The target is 3-isopropylmalate dehydratase from Priestia, possibly a single domain of it.

Target sequence: MSGAISIISIIPYTYVERKIKRTQKVTIQHSKDMCLYTDNIQTENDCFHINSIFDISYKCVSKESGFLYLHTNQGMFAYTIHTDPAAFIAAYKDIKKKG

Starting nanobody (VHH), numbered sequentially like the target: QVQLQESGGGLVQAGGSLRLSCAASGTDISIYVMGWYRQAPGKQREWVAGIFTDGSTIYADFVKGRFTISRDNAKNTVFLQMNSLKPEDTAVYYCNRPKEGGDRERGPWGKGTQVTVSS

Structure prediction before any mutation:
């Protein structure tokens, strides 16, 4: 029971689904979670081992949103976020220093 | 129609330098983080360097001061200055935007530019 696997930090990101419904374009926004664990970062569609991540960075786009970038050996991955990522990035950097 | 055209590759001796260019059309790269990638024969494509919209940069560990990424937004072009080249840098080099986290596939790659470093 005791957390052999525990979420160390979590940050929500937005995924935008674009559909055509009766010849109209419809936009649906989904909130998904990015979860930091001791040895990986997990999202709905991807799992990144900590050793495959070179850095995590953030660029503010507006007062309400920005992009969180994972710089990995498979390339850069961009996630739209609407919350302050400072705690998430700090937690990642703490893990990286010890590993 | 987004198109990315890499150029500037060639054959160079170890220790030499090359400057790669990536000209974009059909998209405005000034609003995107841009990256360089490379693929050696029989290996997976790997990330080399990235440049943010504010001009800040980040590099893969193996680069360690040998390469410099830059951009010219007025010319819609990204560059990679490669110095102190080693035979292990031999690969086809590509530029592209980051993969969006919710996307299932990245946009089309260009043809790349071949860099060959002889010992």
């Amino acid at each position: 029971m005791s957390g052999a696997i525990s979420i160390i930090s979590i940050i929500p990101y937005t995924y935008v689904e674009r559909k055509i419904k009766r010849t109209q374009k419809v936009t649906i926004q989904h909130s998904k979670d990015m979860c930091l664990y001791t040895d990986n970062i997990q999202t709905e569609n991807d799992c990144f081992h900590i050793n495959s991540i070179f850095d995590i960075s953030y660029k503010c786009v507006s007062k309400e949103s920005g992009f969180l970038y994972l710089h990995t050996n498979q390339g850069m991955f961009a996630y739209t976020i609407h919350t302050d990522p400072a705690a998430f990035i700090a937690a990642y950097k703490d893990i990286k220093k010890k590993g | 129609q987004v198109q990315l055209q890499e150029s500037g590759g060639g054959l160079v001796q170890a220790g030499g330098s090359l400057r790669l260019s990536c000209a974009a059309s059909g998209t405005d790269i000034s609003i995107y983080v841009m990256g360089w990638y490379r693929q050696a024969p029989g290996k997976q494509r790997e990330w080399v360097a990235g440049i943010f919209t504010d001009g800040s940069t980040i590099y893969a560990d193996f680069v360690k001061g040998r390469f410099t990424i830059s951009r010219d937004n007025a010319k819609n072009t990204v560059f990679l200055q490669m110095n102190s080249l080693k035979p292990e840098d031999t690969a086809v080099y590509y530029c592209n935007r980051p993969k969006e986290g919710g996307d299932r596939e990245r946009g089309p790659w260009g043809k790349g530019t071949q860099v060959t470093v002889s010992s």

All structures, and all judgments of whether a mutation strengthens, weakens or preserves binding, come from computation rather than measurement.

Binding to the target under G35A+P98L is predicted to be impaired. These mutations add a methyl group in CDR1 and replace a rigid CDR3 proline with leucine. Neither the starting design nor the variant can be placed reliably on the target, so contacts cannot explain the difference. The starting design is kept.

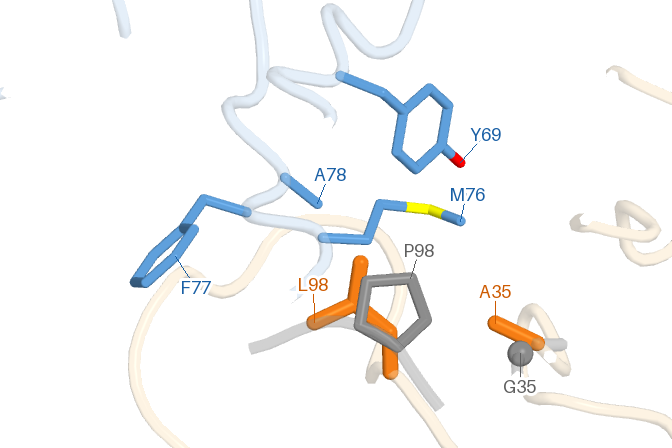
G35A and P98L near target Y69, M76, F77 and A78, with old side chains in gray, new ones in orange and target residues in blue. Here and below, any dashes link polar atoms that lie close in one sampled model; only those that persist from model to model count as bonds in the text.

V33A+F52Y+G101Y is a probable large improvement on the starting design. A defined binding pose now emerges. In CDR1, A33 rests against target Y69 and M76. In CDR2, Y52 hydrogen-bonds to target S57 and lies against K59 and Y69. In CDR3, Y101 contacts target Y13, Y15, E44, N45 and Y79, hydrogen-bonds to E44 and N45, and pairs its backbone with that of A78. Tyrosine plausibly suits both sites because it offers a ring for packing and a hydroxyl for polar partners. The individual contributions are unresolved, and all three mutations are carried forward.

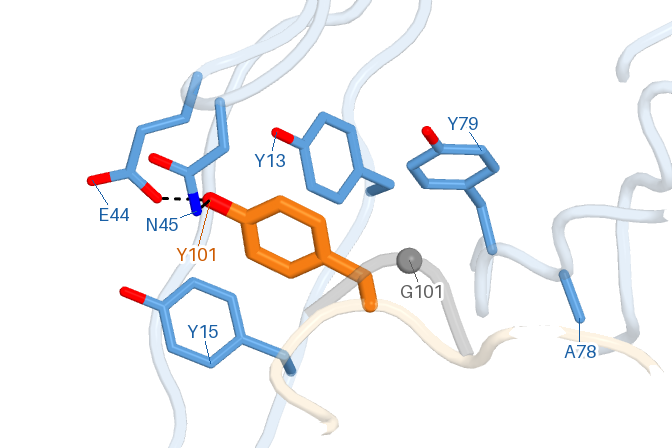
G101Y with target Y13, Y15, E44, N45, A78 and Y79.

In the G35L+Y52D+P98K variant, predicted recognition of the target is far poorer than in the best design so far. No reliable pose remains. Previously, binder G35 grazed target M76, P98 leaned on it, and Y52 engaged target S57, K59 and Y69. Added bulk and charge beside the methionine could be responsible, as could loss of the aromatic ring. The variant is discarded.

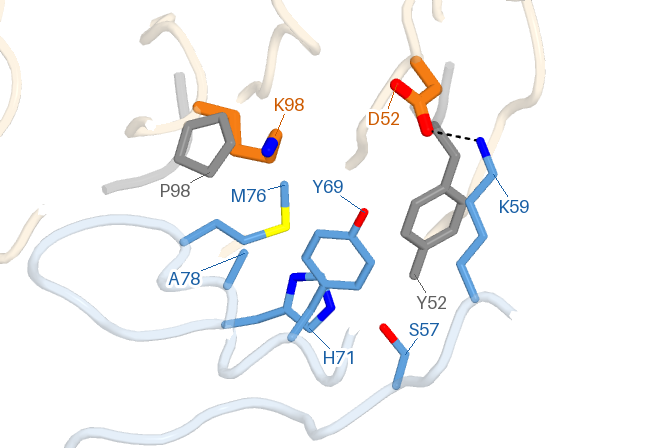
Y52D and P98K with target S57, K59, Y69, H71, M76 and A78.

The I31L variant probably binds the target about as well as the best design so far. Neither isomer makes a persistent target contact from this CDR1 position, consistent with a neutral exchange. I31 is retained.

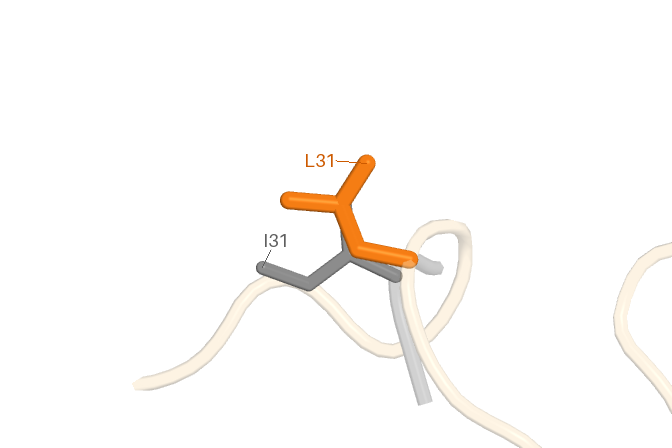
I31L, with no target residue close enough to be drawn.

Modelled binding under G35R+K99R is severely impaired. The pose becomes uncertain again. Before mutation, binder K99 in CDR3 paired its backbone with target M76 and A78, hydrogen-bonded to the Q74 backbone and packed against F77. K99R conserves charge, whereas G35R puts a long, charged side chain beside target M76 where there was none. The latter is therefore the likelier cause, but neither is kept.

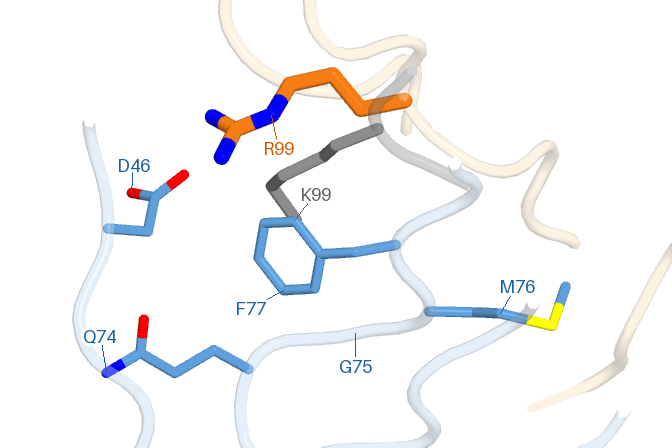
K99R with target D46, Q74, G75, M76 and F77.

A33L+G35S is a probable impairment. Binder L33 touches target Y69 and M76, just as alanine did, and S35 presses on M76, which glycine only brushed. Both mutations add volume without reaching new partners, so crowding around the methionine is possible, although the contacts show no clear defect. A33 and G35 stay.

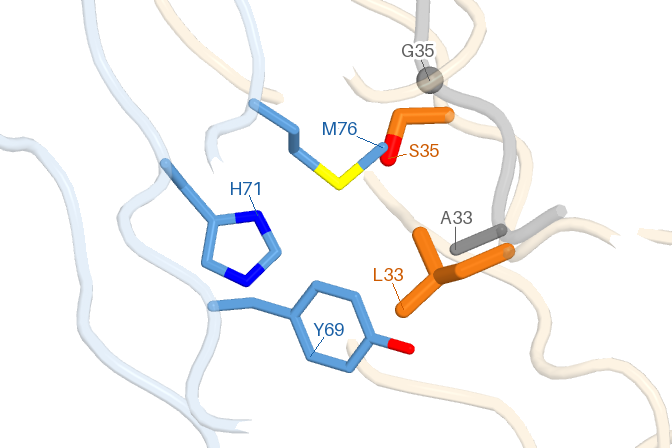
A33L and G35S with target Y69, H71 and M76.

In the G35N+Y52V+Y101R variant, recognition is predicted to be much poorer than in the best design so far. No dependable pose is found. Both interface tyrosines are removed, one from the target's S57, K59 and Y69 patch and the other from its Y13, Y15 and Y79 cluster, while binder position 35 is enlarged. Any of these could contribute, and none is adopted.

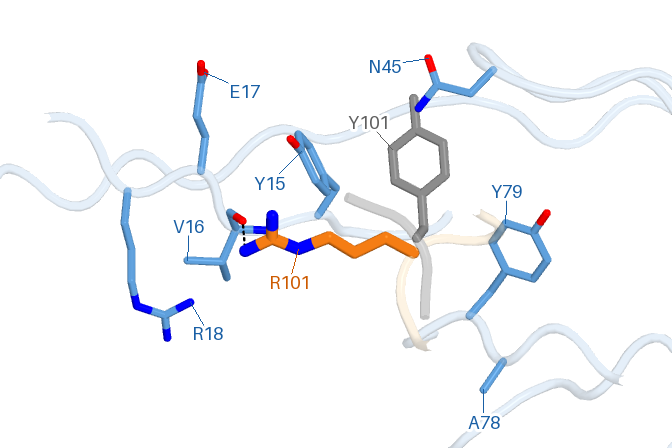
Y101R with target Y15, V16, E17, R18, N45, A78 and Y79.

The P98A+K99R variant probably binds the target better. Binder A98 preserves the contact with target M76. R99 keeps the backbone pairing with target M76 and A78 and the packing on F77, but lacks the hydrogen bond to Q74. Binder Y101 also stops packing against target E44. The contacts thus do not explain the gain, though removing proline may let CDR3 lie more comfortably along the target strand. Both mutations are carried forward, and the tolerance of R99 here adds to the suspicion that G35R caused the earlier loss.

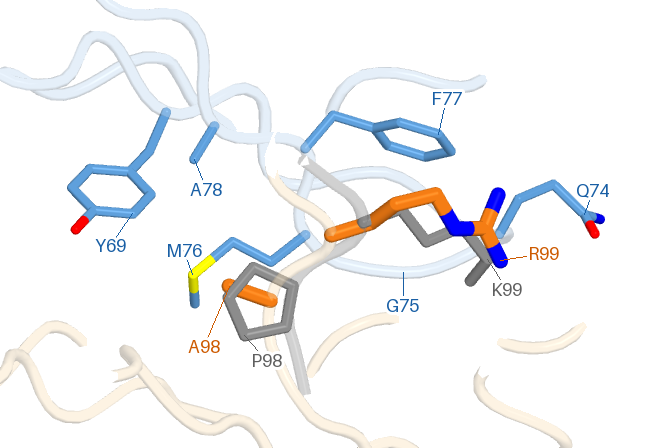
P98A and K99R with target Y69, Q74, G75, M76, F77 and A78.

Binding under G50E+S56G+Y101N is predicted to be greatly impaired. In CDR2, G50 only skimmed target M76, whereas E50 hydrogen-bonds to target S57 and H71 and contacts Y69, H71 and M76. G56 forfeits the serine's hydrogen bond to target K59. Binder N101 still touches target Y13 and Y79, pairs with A78 and gains a bond to the T14 backbone, but loses Y15, E44 and N45. In the framework, E46 separates from target F54, and W109 from target Q74. The new polar contacts apparently cannot offset these losses and the likely cost of burying a carboxylate. The variant is dropped.

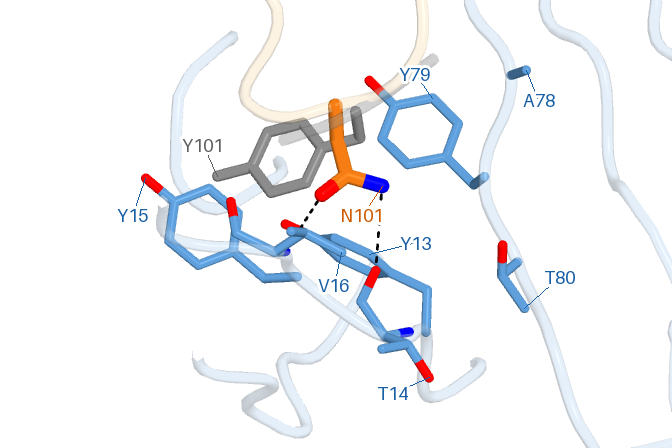
Y101N with target Y13, T14, Y15, V16, A78, Y79 and T80.

A98P+E100T is a probable impairment relative to the best design so far. The restored proline contacts target M76 as alanine did. In CDR3, E100 lay against target F67, but T100 loses that contact and only grazes A78. Either reduced packing on the phenylalanine or renewed backbone restraint could account for the result. A98 and E100 remain.

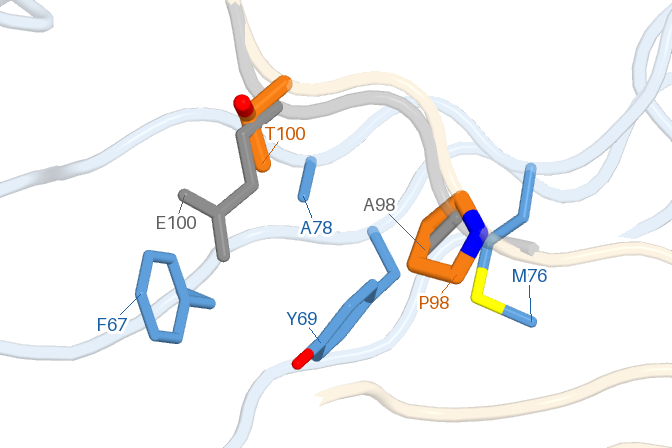
A98P and E100T with target F67, Y69, M76 and A78.

In the G50W+A98V+Y101R variant, computed recognition is far poorer than in the best design so far. Binder W50 presses against target M76, and V98 reaches beyond M76 to Y69, F77 and A78. However, binder A33 loses target Y69 and M76, and framework W47 loses target D55, suggesting that the added bulk displaces neighboring residues. Binder R101 retains only the contact with target Y15, giving up the tyrosine's hydrogen bonds and backbone pairing. None of these mutations is kept.

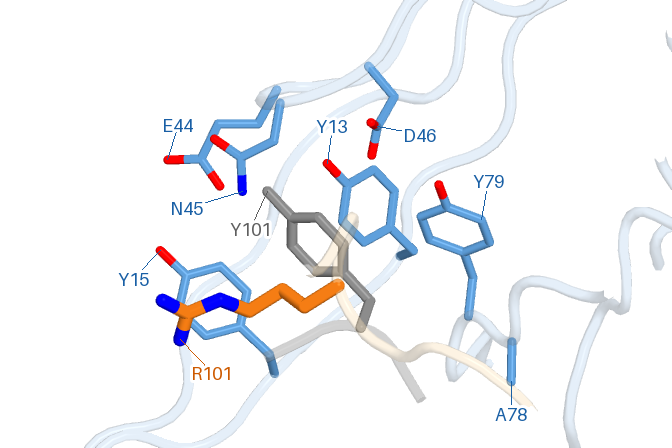
Y101R with target Y13, Y15, E44, N45, D46, A78 and Y79.

The T53I+S56D+G107S variant is expected to bind the target better. Binder D56 lies against target K59 and replaces the serine's hydrogen bond with a salt bridge. In the same loop, I53 lightly touches target F67 and Y69, where threonine had no lasting contact. CDR3 position 107 makes no stable contact before or after. Binder Y52 loses a hydrogen bond to target H71, and Y101 no longer packs on target N45. The charge pairing is a plausible source of the gain but is not tested alone. All three mutations are carried forward.

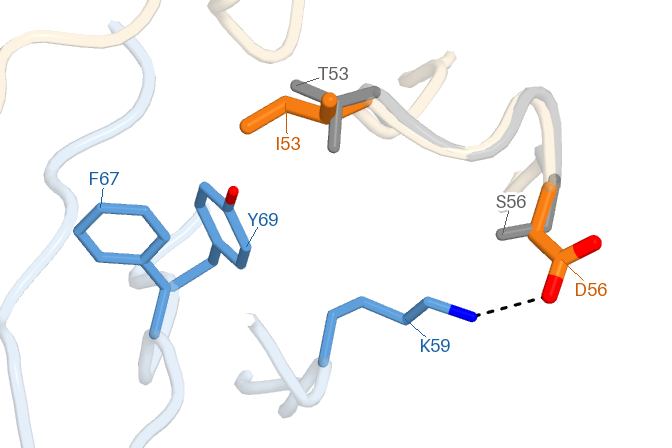
T53I and S56D with target K59, F67 and Y69.

Predicted binding under Y52L+A98S+Y101L is strongly impaired. Binder L52 still contacts target K59 and Y69 but cannot hydrogen-bond to S57. L101 stays against target Y13, Y15 and Y79, without the bonds to E44 and N45 or the backbone pairing with A78. S98 retains the contact with target M76, while binder E100 loses target F67. Since both leucines keep the tyrosines' packing partners, hydrophobic contact alone seems insufficient at one or both sites. The variant is set aside.

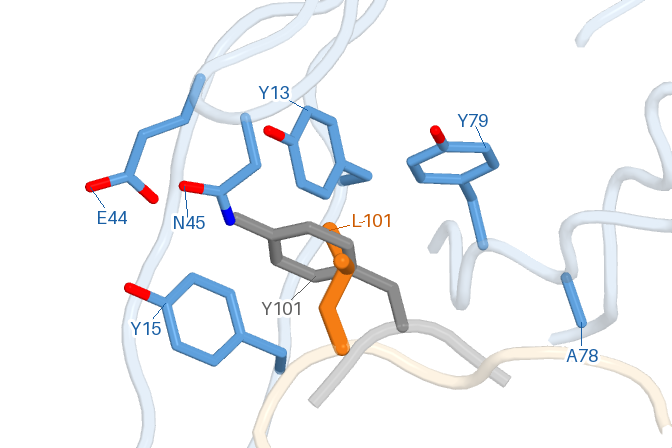
Y101L with target Y13, Y15, E44, N45, A78 and Y79.

E100V is a probable improvement. Valine packs against target F67, as glutamate did, and the adjacent binder R99 regains a hydrogen bond to the backbone of target Q74. A nonpolar side chain presumably suits the phenyl ring better than a charged one. Threonine, similar in shape but polar, did not hold this contact when tried with A98P. V100 joins the best design so far.

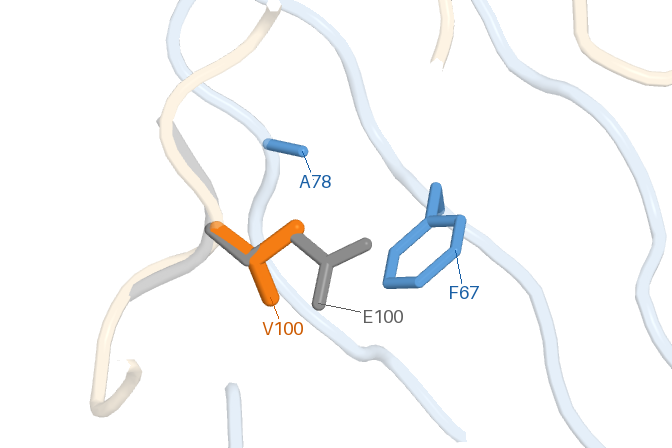
E100V with target F67 and A78.

In the D56E variant, modelled recognition is about equal to that of the best design so far. Glutamate preserves the salt bridge and lies along target K59. The flexible lysine can presumably accommodate either length of acidic side chain. D56 is retained.

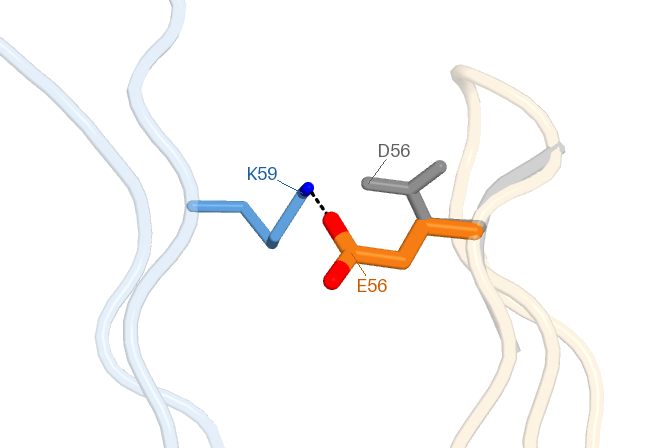
D56E with target K59.

The Y52W+I58T variant probably binds the target much worse. Binder W52 contacts target S57, K59, Y69 and H71 but lacks the tyrosine's hydrogen bond to S57. In CDR2, T58 loses the isoleucine's light contacts with target D55, S57 and H71, and binder W47 parts from target D55. A larger ring may fit poorly here, although its effect cannot be separated from that of I58T. Neither is adopted.

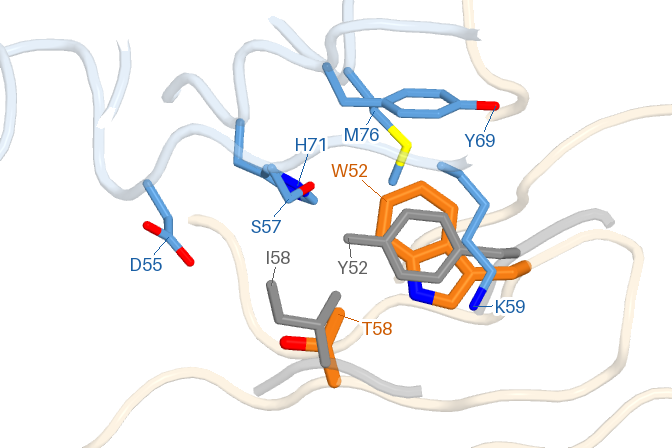
Y52W and I58T with target D55, S57, K59, Y69, H71 and M76.

Binding under Y52E is predicted to be severely impaired. Glutamate still touches target K59 and Y69, but hydrogen-bonds to Y69 instead of S57 and forms no salt bridge with the lysine. This single mutation isolates the importance of binder Y52, and suggests that a carboxylate cannot replace a ring whose hydroxyl reaches target S57. Y52 is kept.

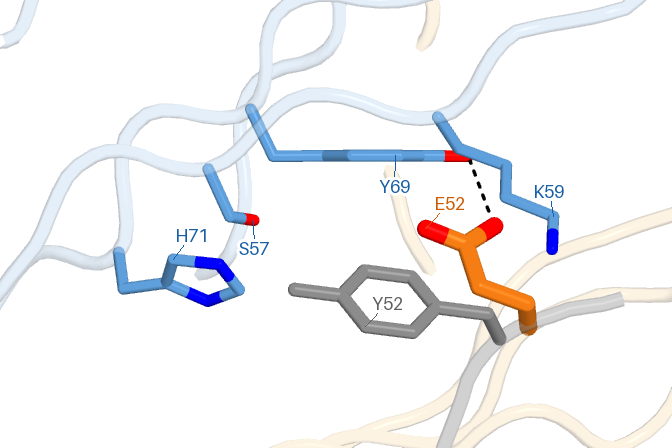
Y52E with target S57, K59, Y69 and H71.

The best design overall carries V33A+F52Y+T53I+S56D+P98A+K99R+E100V+G101Y+G107S. It is predicted to bind far better than the starting design, with a confidently modelled interface.

Final sequence: QVQLQESGGGLVQAGGSLRLSCAASGTDISIYAMGWYRQAPGKQREWVAGIYIDGDTIYADFVKGRFTISRDNAKNTVFLQMNSLKPEDTAVYYCNRARVYGDRERSPWGKGTQVTVSS

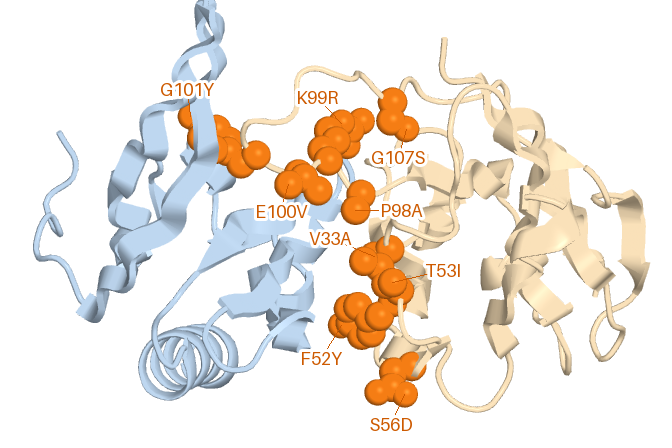
The final complex, with the target in pale blue, the binder in pale orange and side chains that differ from the start as orange spheres.

The predictions favor a binder whose CDR3 runs along the target strand from M76 to A78, paired through the backbones of R99 and Y101. They favor tyrosine at binder position 101, among target Y13, Y15 and Y79 and hydrogen-bonded to E44 and N45, and nonpolar valine at 100 against target F67. In CDR2, they favor tyrosine at 52, bonded to target S57 and resting on K59 and Y69. Acidic side chains nearby suit target K59, which forms salt bridges with binder D54 and with either aspartate or glutamate at 56.

Around target M76, the preference is for small binder residues: alanine at 33 and 98, and glycine at 35 and 50. The framework completes the modelled interface, although these positions were not varied. Binder Y37 contacts target G75 and bonds to the M76 backbone, and binder Q44 bonds to target N73. Binder E46 and W47 cover target F54, with W47 also reaching D55 and H71, and binder W109 lies against target Q74 and G75.

The predictions disfavor replacing either interface tyrosine or adding bulk or charge beside target M76, even when new contacts result. Of these cautions, only the one for binder Y52 rests on a single mutation, and the others are inferred from combined changes.